Substitutions in a nanobody designed against a 14-3-3 protein

The target was a eukaryotic 14-3-3 domain-containing protein.

Target sequence: MAVVPENLSREQYVYLAKLAEQAKRYEEMVSFMEKLVVGSAAAGSELTVEERNLLSVAYKNVIGSLWAAWRIVLSIEQKEESRVDKDRP

Starting nanobody, numbered sequentially rather than by an antibody scheme: QVQLVQSGGGLVQAGGSLRLSCAASVRISGIILMGWYRQAPGKQRELVADISLLGRKNYADSGKGRFTISRDNAKNTVYLQMNRLKPEDTAVYYCHAFSFEEDGRLAWGQGTQVTVSS

The two are predicted to dock like this:
Amino acid sequence: MAVVPENLSREQYVYLAKLAEQAKRYEEMVSFMEKLVVGSAAAGSELTVEERNLLSVAYKNVIGSLWAAWRIVLSIEQKEESRVDKDRP
Amino acid sequence: QVQLVQSGGGLVQAGGSLRLSCAASVRISGIILMGWYRQAPGKQRELVADISLLGRKNYADSGKGRFTISRDNAKNTVYLQMNRLKPEDTAVYYCHAFSFEEDGRLAWGQGTQVTVSS
């Protein structure tokens, strides 16, 4: 049985997300920021500019590797579909 | 901005099942986190379940083992399957999304009533 702290403060999740960013552990960074979003939504509060930027950085880095693969597939299939349809990430 | 249109709620007897749907006006491949919250009268809004762009699912203890969240990118829709419903699941259920392209702002659906009779 392992116990993982689930109810950290917003500031603690920000701190952990920044550490994960420095370590280039972007999946962990995403996990910390997702927990922050859940807490913010439950409290009815909005994310700060810093929090939104961290969340965006985390996902862009994770999606970046998936994005590269997705762009290769897209370039083979359908590039004339300008702004119409991007069904797959 | 992202528009979320919910469906699937209603009245059901205890032990029954419901499937909630939340359709997005934009491709959900651009939505980072999508999920469900609920609010009963006199209570704060609480997480029910969410699913990330990466497919990671998260469930609140209140519905764990009974609720399943899923997404269908082709239909731009997220679903919450709720089984073995209890009267304490009675609440307004809200779909929620966080998207890259909306300046990181949270979007909410209009809410759907789920009522579980004993």

All structures and changes in binding described here came from computation, and none was measured.

Leu106Met, in the nanobody's CDR3, was predicted to improve binding greatly. The starting design had no reliable placement on the target, whereas Met106 settled against target Val37, Ser40, Ala41 and Glu46 and made a backbone hydrogen bond to Glu46. The flexible, unbranched methionine probably suited this spot where a helix ends in a loop. This variant became the parent sequence.

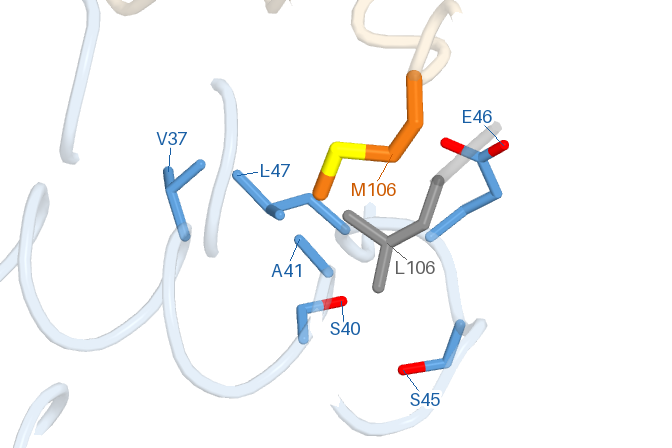
Leu106Met beside target Val37, Ser40, Ala41 and Glu46, with the old side chain gray, the new one orange and target residues blue. These views use one predicted model apiece and draw its polar contacts as dashes; the text goes by what most predictions agree on, which may be fewer bonds.

Arg56Ile in CDR2, together with Asp103Pro in CDR3, was predicted to impair binding severely. In the parent, Arg56 had hydrogen-bonded to target Ser31 and Asp103 had made a backbone hydrogen bond to target Arg52, but the variant could not be placed with confidence. Isoleucine lacks a polar side chain and proline constrains the backbone, so either could have been responsible.

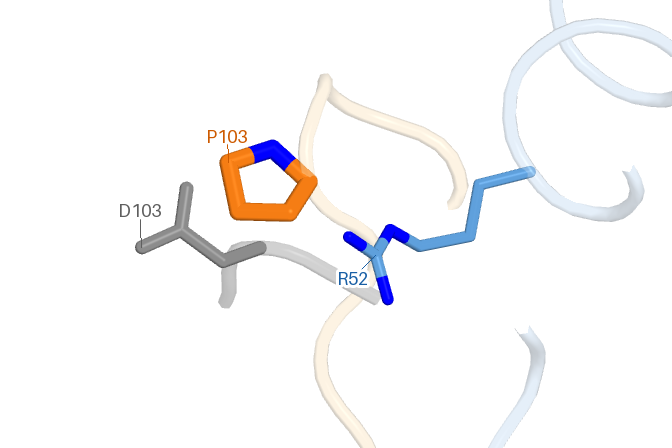
Asp103Pro near target Arg52, with the variant overlaid on the parent's pose.

Combining Ser29Asn in CDR1 with Phe100Trp in CDR3 was predicted to impair binding sharply. Ser29 had only grazed target Trp70 and Leu74, while Phe100 had rested against target Ser56, Tyr59 and Trp67. The variant had no dependable pose. The larger tryptophan may have crowded the interface, although its effect could not be separated from that of the asparagine.

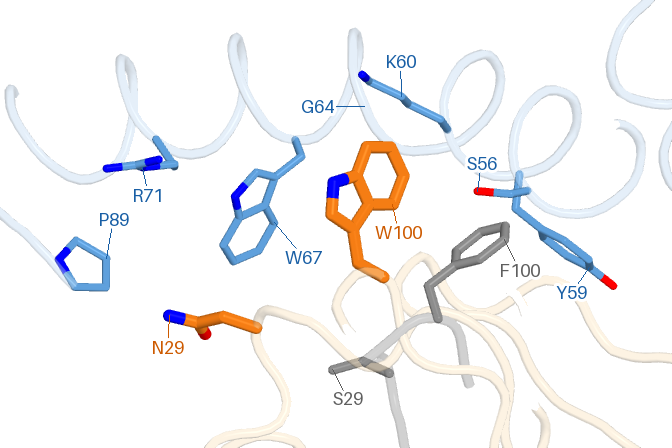
Phe100Trp and Ser29Asn, with target residues including Ser56, Tyr59 and Trp67.

For Ser52Leu in CDR2, the prediction was impaired binding. Serine had lightly touched target Glu34 and Tyr59; leucine pressed against Glu34 and Val37, and the nanobody shifted. It gained contacts, including a salt bridge from its Arg45 to target Glu46, but its Leu33 lost target Val37 and its Tyr37 lost target Ala41 and Ala42. A bulky nonpolar group beside the glutamate seemed to displace a better arrangement.

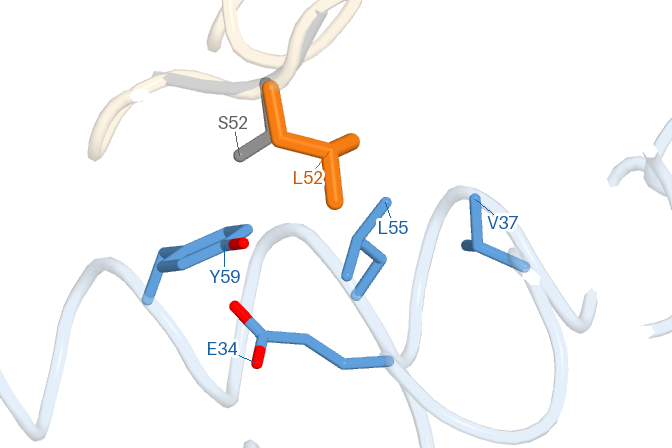
Ser52Leu near target Glu34, Val37 and Tyr59, with the parent overlaid on the variant's pose.

The pair Ser29Met and Leu53Asn, in CDR1 and CDR2, was predicted to impair binding. Met29 remained marginal, just reaching target Trp70, and position 53 exchanged a faint contact with target Ile63 for one with Tyr59. Losing a hydrophobic side chain near Ile63 may have mattered, but such weak contacts explained little.

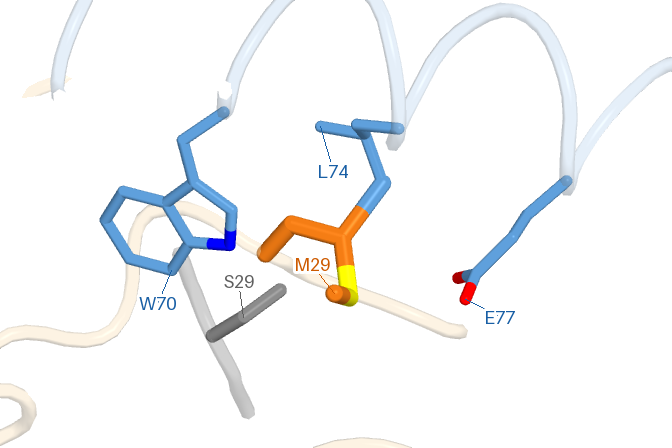
Ser29Met near target Trp70 and Leu74, with the parent overlaid on the variant's pose.

Ser52Ala was predicted to leave binding about the same. Alanine brushed target Glu34 and Tyr59 just as serine had, suggesting that the serine hydroxyl had contributed little. The parent sequence kept Ser52.

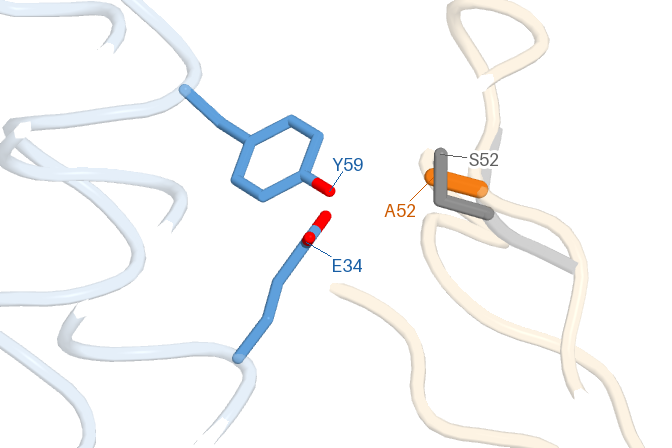
Ser52Ala beside target Glu34 and Tyr59.

Gly30Leu in CDR1, made with Gly104Ser in CDR3, was predicted to impair binding. Where Gly30 had hardly reached target Trp70, leucine lay against both Trp67 and Trp70, and nanobody Ile28 gained contact with target Val73 and Glu77. Ser104 stayed loosely near target Arg52 but no longer touched Glu46, and nanobody Asp103 lost its backbone hydrogen bond to Arg52. Replacing the glycines may have restricted the loops in a way that the added packing did not repay.

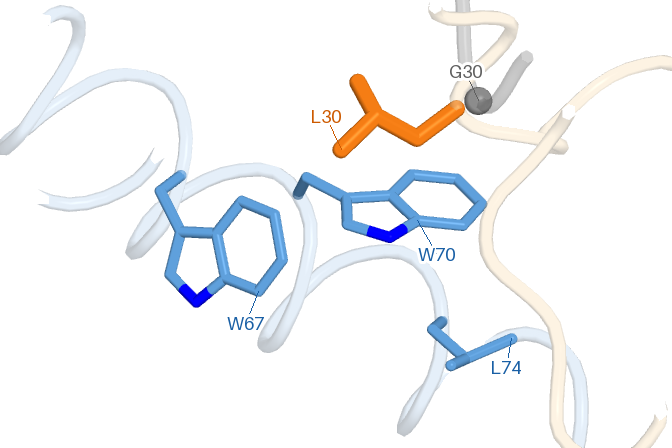
Gly30Leu near target Trp67, Trp70 and Leu74.

Little change in binding was predicted for Ser29Trp. The indole ring packed against target Trp67 and Trp70, where serine had only skimmed Trp70 and Leu74. Filling out this aromatic patch again brought no apparent benefit, and the substitution was not kept.

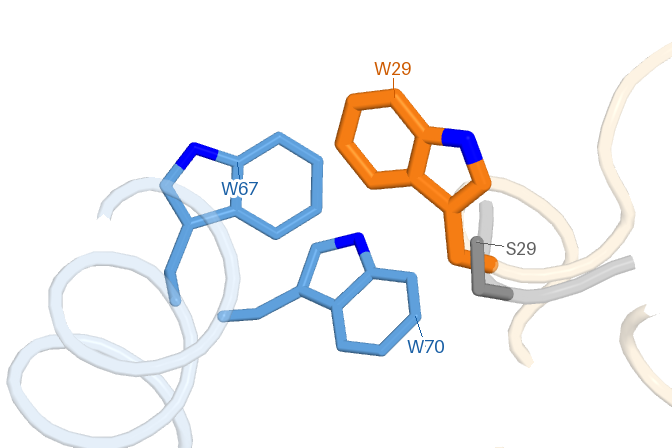
Ser29Trp beside target Trp67 and Trp70, with the parent overlaid on the variant's pose.

Ser52Asn was predicted to improve binding. In place of serine's glancing contacts, asparagine lay against target Glu34 and hydrogen-bonded to it, although nanobody Asp103 lost its backbone bond to target Arg52. The amide probably reached the carboxylate better than serine could, while offering a hydrogen bond donor that alanine and leucine lacked. The parent sequence now carried Asn52 and Met106.

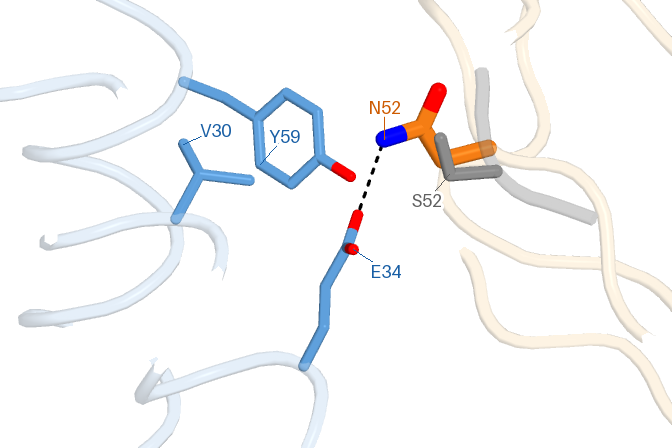
Ser52Asn among target Val30, Glu34 and Tyr59.

With Phe100Leu, predicted binding was essentially unchanged. Leucine kept the contacts that phenylalanine made in this parent, with target Leu55 and Ser56, and added target Arg52. Elsewhere, nanobody Leu53 met target Trp70, Arg56 bonded to target Ser31, and Asp103 regained its backbone bond to Arg52. These additions gave no clear advantage, and Phe100 stayed.

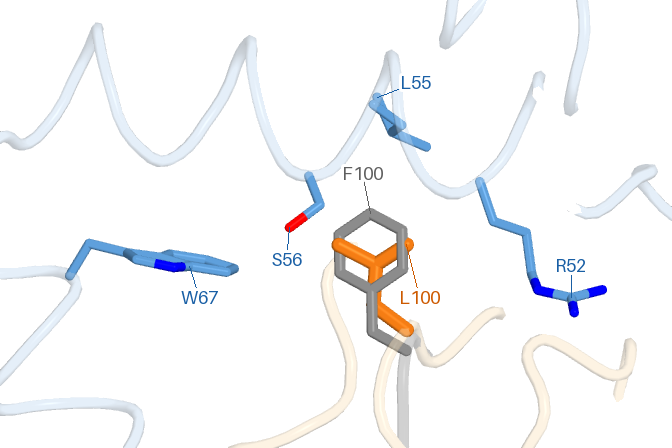
Phe100Leu near target Arg52, Leu55 and Ser56, with the parent overlaid on the variant's pose.

Phe100Thr was also predicted to have little effect on binding. The smaller, more polar threonine still rested on target Leu55 and Ser56, so an aromatic ring appeared unnecessary here.

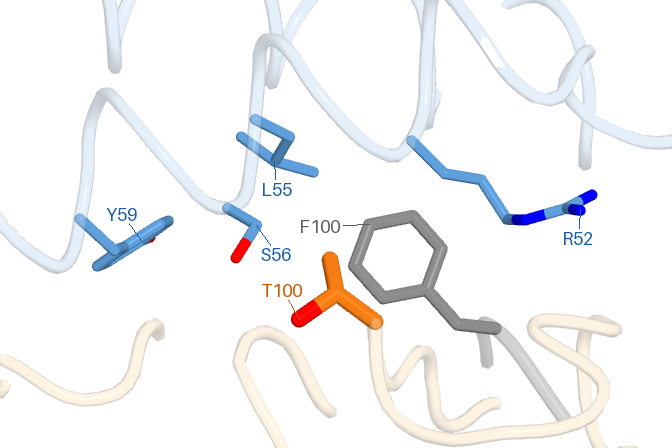
Phe100Thr with target Arg52, Leu55, Ser56 and Tyr59.

Met106Tyr was predicted to impair binding greatly. Tyrosine still packed against target Val37, Ala41 and Glu46, and it hydrogen-bonded to Ser40 and the backbone of Val37, while nanobody Arg56 gained contact with target Met1. However, methionine's backbone bond to Glu46 was gone. The rigid ring may have kept the nanobody backbone from sitting closely against the target loop.

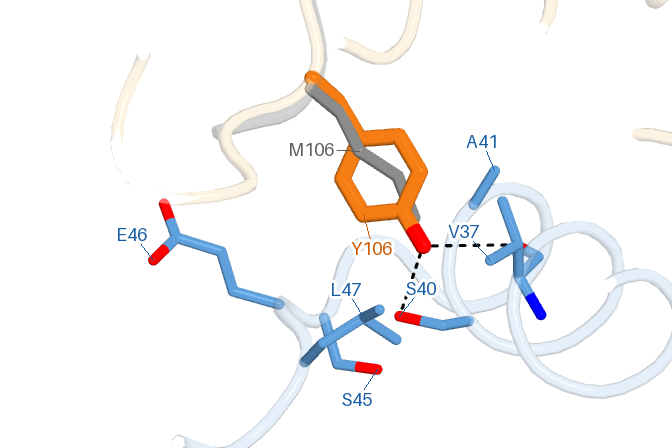
Met106Tyr near target Val37, Ser40, Ala41 and Glu46, with the parent overlaid on the variant's pose.

A variant carrying Leu33Arg in CDR1 and Gly104Asp in CDR3 was predicted to impair binding heavily. Leu33 had covered target Val37, and Gly104 had sat at the fringe of target Glu46 and Arg52. After the substitutions, no trustworthy pose emerged. A charge against the nonpolar valine, or an acid near Glu46, could each have been unfavorable.

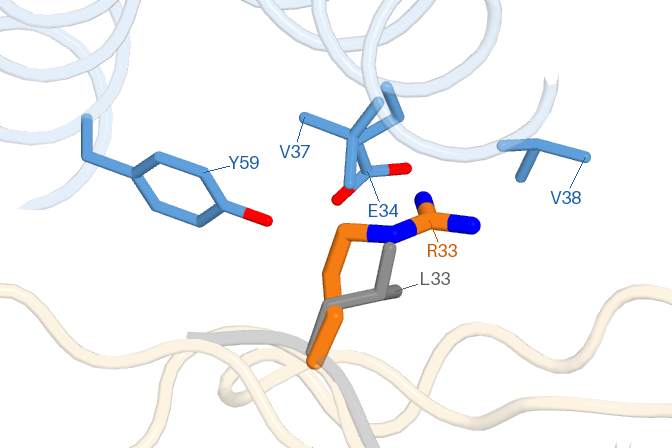
Leu33Arg near target Glu34, Val37 and Val38, with the variant overlaid on the parent's pose.

Gly104Ser alone was predicted to make little difference to binding. Serine lay more firmly against target Arg52 than glycine had, but was not adopted. Its tolerance here pointed to Gly30Leu as the likelier cause of the earlier pair's decline, though the parent sequence had changed in between.

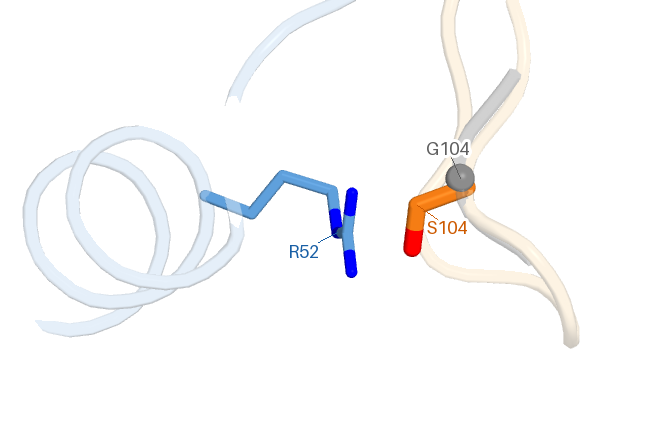
Gly104Ser beside target Arg52, with the parent overlaid on the variant's pose.

Binding was predicted to hold roughly steady with Arg56Asn. In this parent, arginine formed a salt bridge with target Glu27, whereas asparagine made no lasting contact. The bridge thus seemed dispensable, perhaps because exposed charges are well solvated by water anyway. Arg56 was retained.

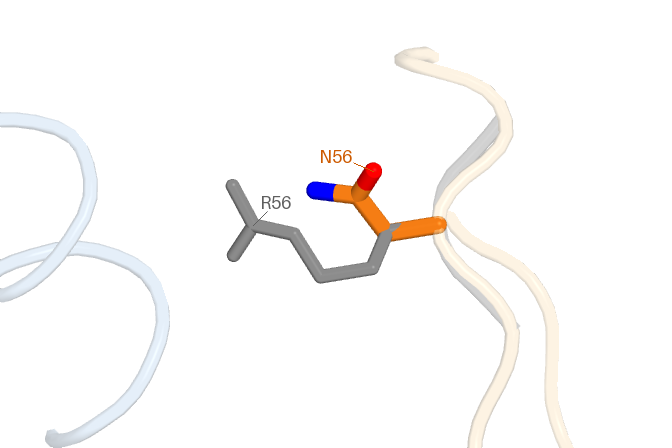
Arg56Asn, with the parent overlaid on the variant's pose and no target residue close enough to draw.

Met106Leu, which restored the starting residue, was predicted to impair binding markedly. Leucine packed only against target Leu47, giving up methionine's contacts with Val37, Ser40, Ala41 and Glu46 and the backbone hydrogen bond. Nanobody Tyr37 and His96 also lost target Ala42 and Ala41, respectively, although Leu33 gained target Glu34 and Phe100 gained target Lys60. Hydrophobicity alone was apparently insufficient at position 106, where methionine's shape seemed to matter.

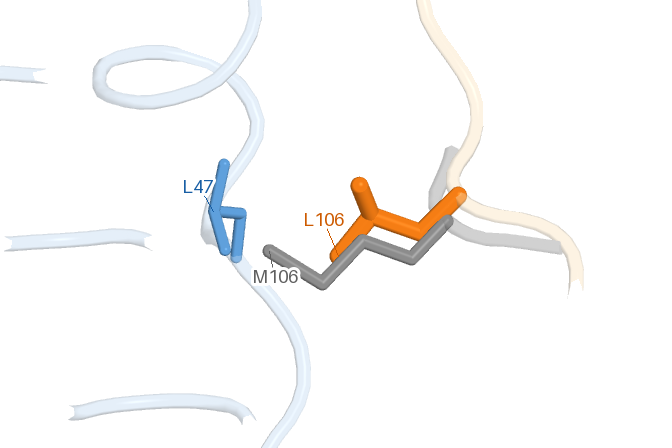
Met106Leu beside target Leu47, with the parent overlaid on the variant's pose.

His96Leu, in CDR3, was predicted to impair binding. Histidine had rested on target Ala41, which leucine scarcely reached. Nanobody Met106 also lost its packing against target Glu46, though Asp103 recovered its backbone bond to target Arg52. The flat histidine ring may have both covered Ala41 and helped position the methionine.

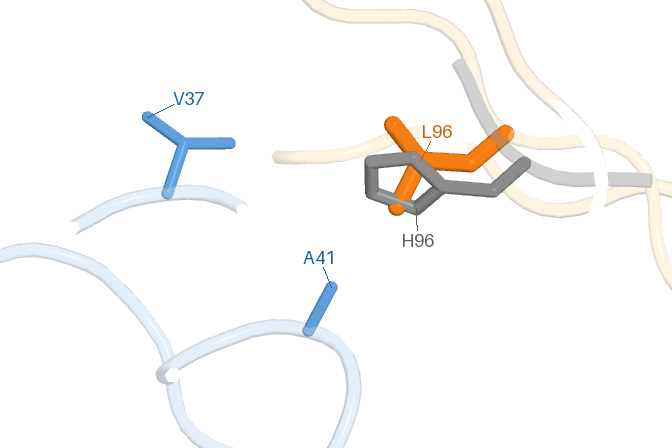
His96Leu near target Val37 and Ala41.

Together, Phe98Val and Glu102Asp in CDR3 were predicted to improve binding. Phe98 had packed against target Leu47, Arg52 and Leu55, while valine only grazed Val37 and Leu55; neither acid at position 102 held a steady contact. Nanobody Asn52 gained packing with target Tyr59, Phe100 reached target Lys60, and Asp103 regained its backbone bond to target Arg52, though Met106 lost Val37. The smaller side chains may have let the loops settle differently, but neither substitution was tested alone. Both were carried forward.

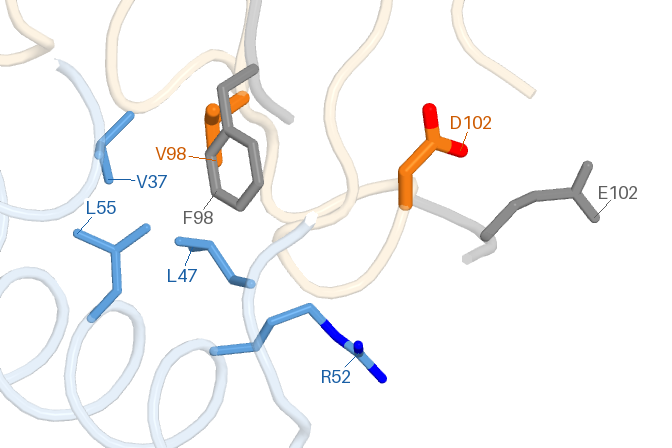
Phe98Val and Glu102Asp, with target Val37, Leu47, Arg52 and Leu55.

The best design overall combined Ser52Asn, Phe98Val, Glu102Asp and Leu106Met. It had a confidently modelled interface and was predicted to bind far better than the starting nanobody.

Final sequence: QVQLVQSGGGLVQAGGSLRLSCAASVRISGIILMGWYRQAPGKQRELVADINLLGRKNYADSGKGRFTISRDNAKNTVYLQMNRLKPEDTAVYYCHAVSFEDDGRMAWGQGTQVTVSS

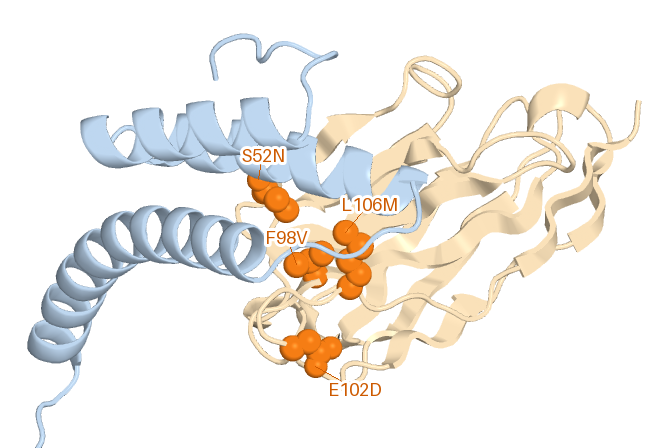
The final complex, with the target pale blue, the nanobody pale orange and side chains that differ from the start shown as orange spheres.

The predictions favored two features most clearly. One was a flexible methionine at nanobody position 106, lying against target Ser40, Ala41, Glu46 and Leu47 with a backbone hydrogen bond to Glu46, and accompanied by His96 on Ala41. The other was a compact polar side chain at nanobody position 52, where asparagine ended up hydrogen-bonding to target Glu34 and Tyr59. Val98 and Asp102 were favored as a pair.

Around these, the modelled interface was largely nonpolar. Nanobody Leu33, Tyr37, Leu47 and Trp108 covered target Val37, Val38, Ala41 and Ala42, while Ile32, Leu53 and Leu54 covered target Leu55, Tyr59, Val62, Ile63 and Leu66, although none of these nanobody residues was tested alone. Position 100 accepted phenylalanine, leucine or threonine, and the salt bridge from position 56 appeared optional.

The predictions argued against leucine or tyrosine at nanobody position 106 and against leucine at 52 or 96, and showed no reward for adding bulk toward target Trp67 and Trp70. Arg33, Ile56, Trp100, Pro103, Asp104 and asparagine at 29 or 53 in the nanobody warranted caution, though each appeared only in an unfavorable pair. Overall, the predictions favored side chains that fitted their sites over those that merely added contacts.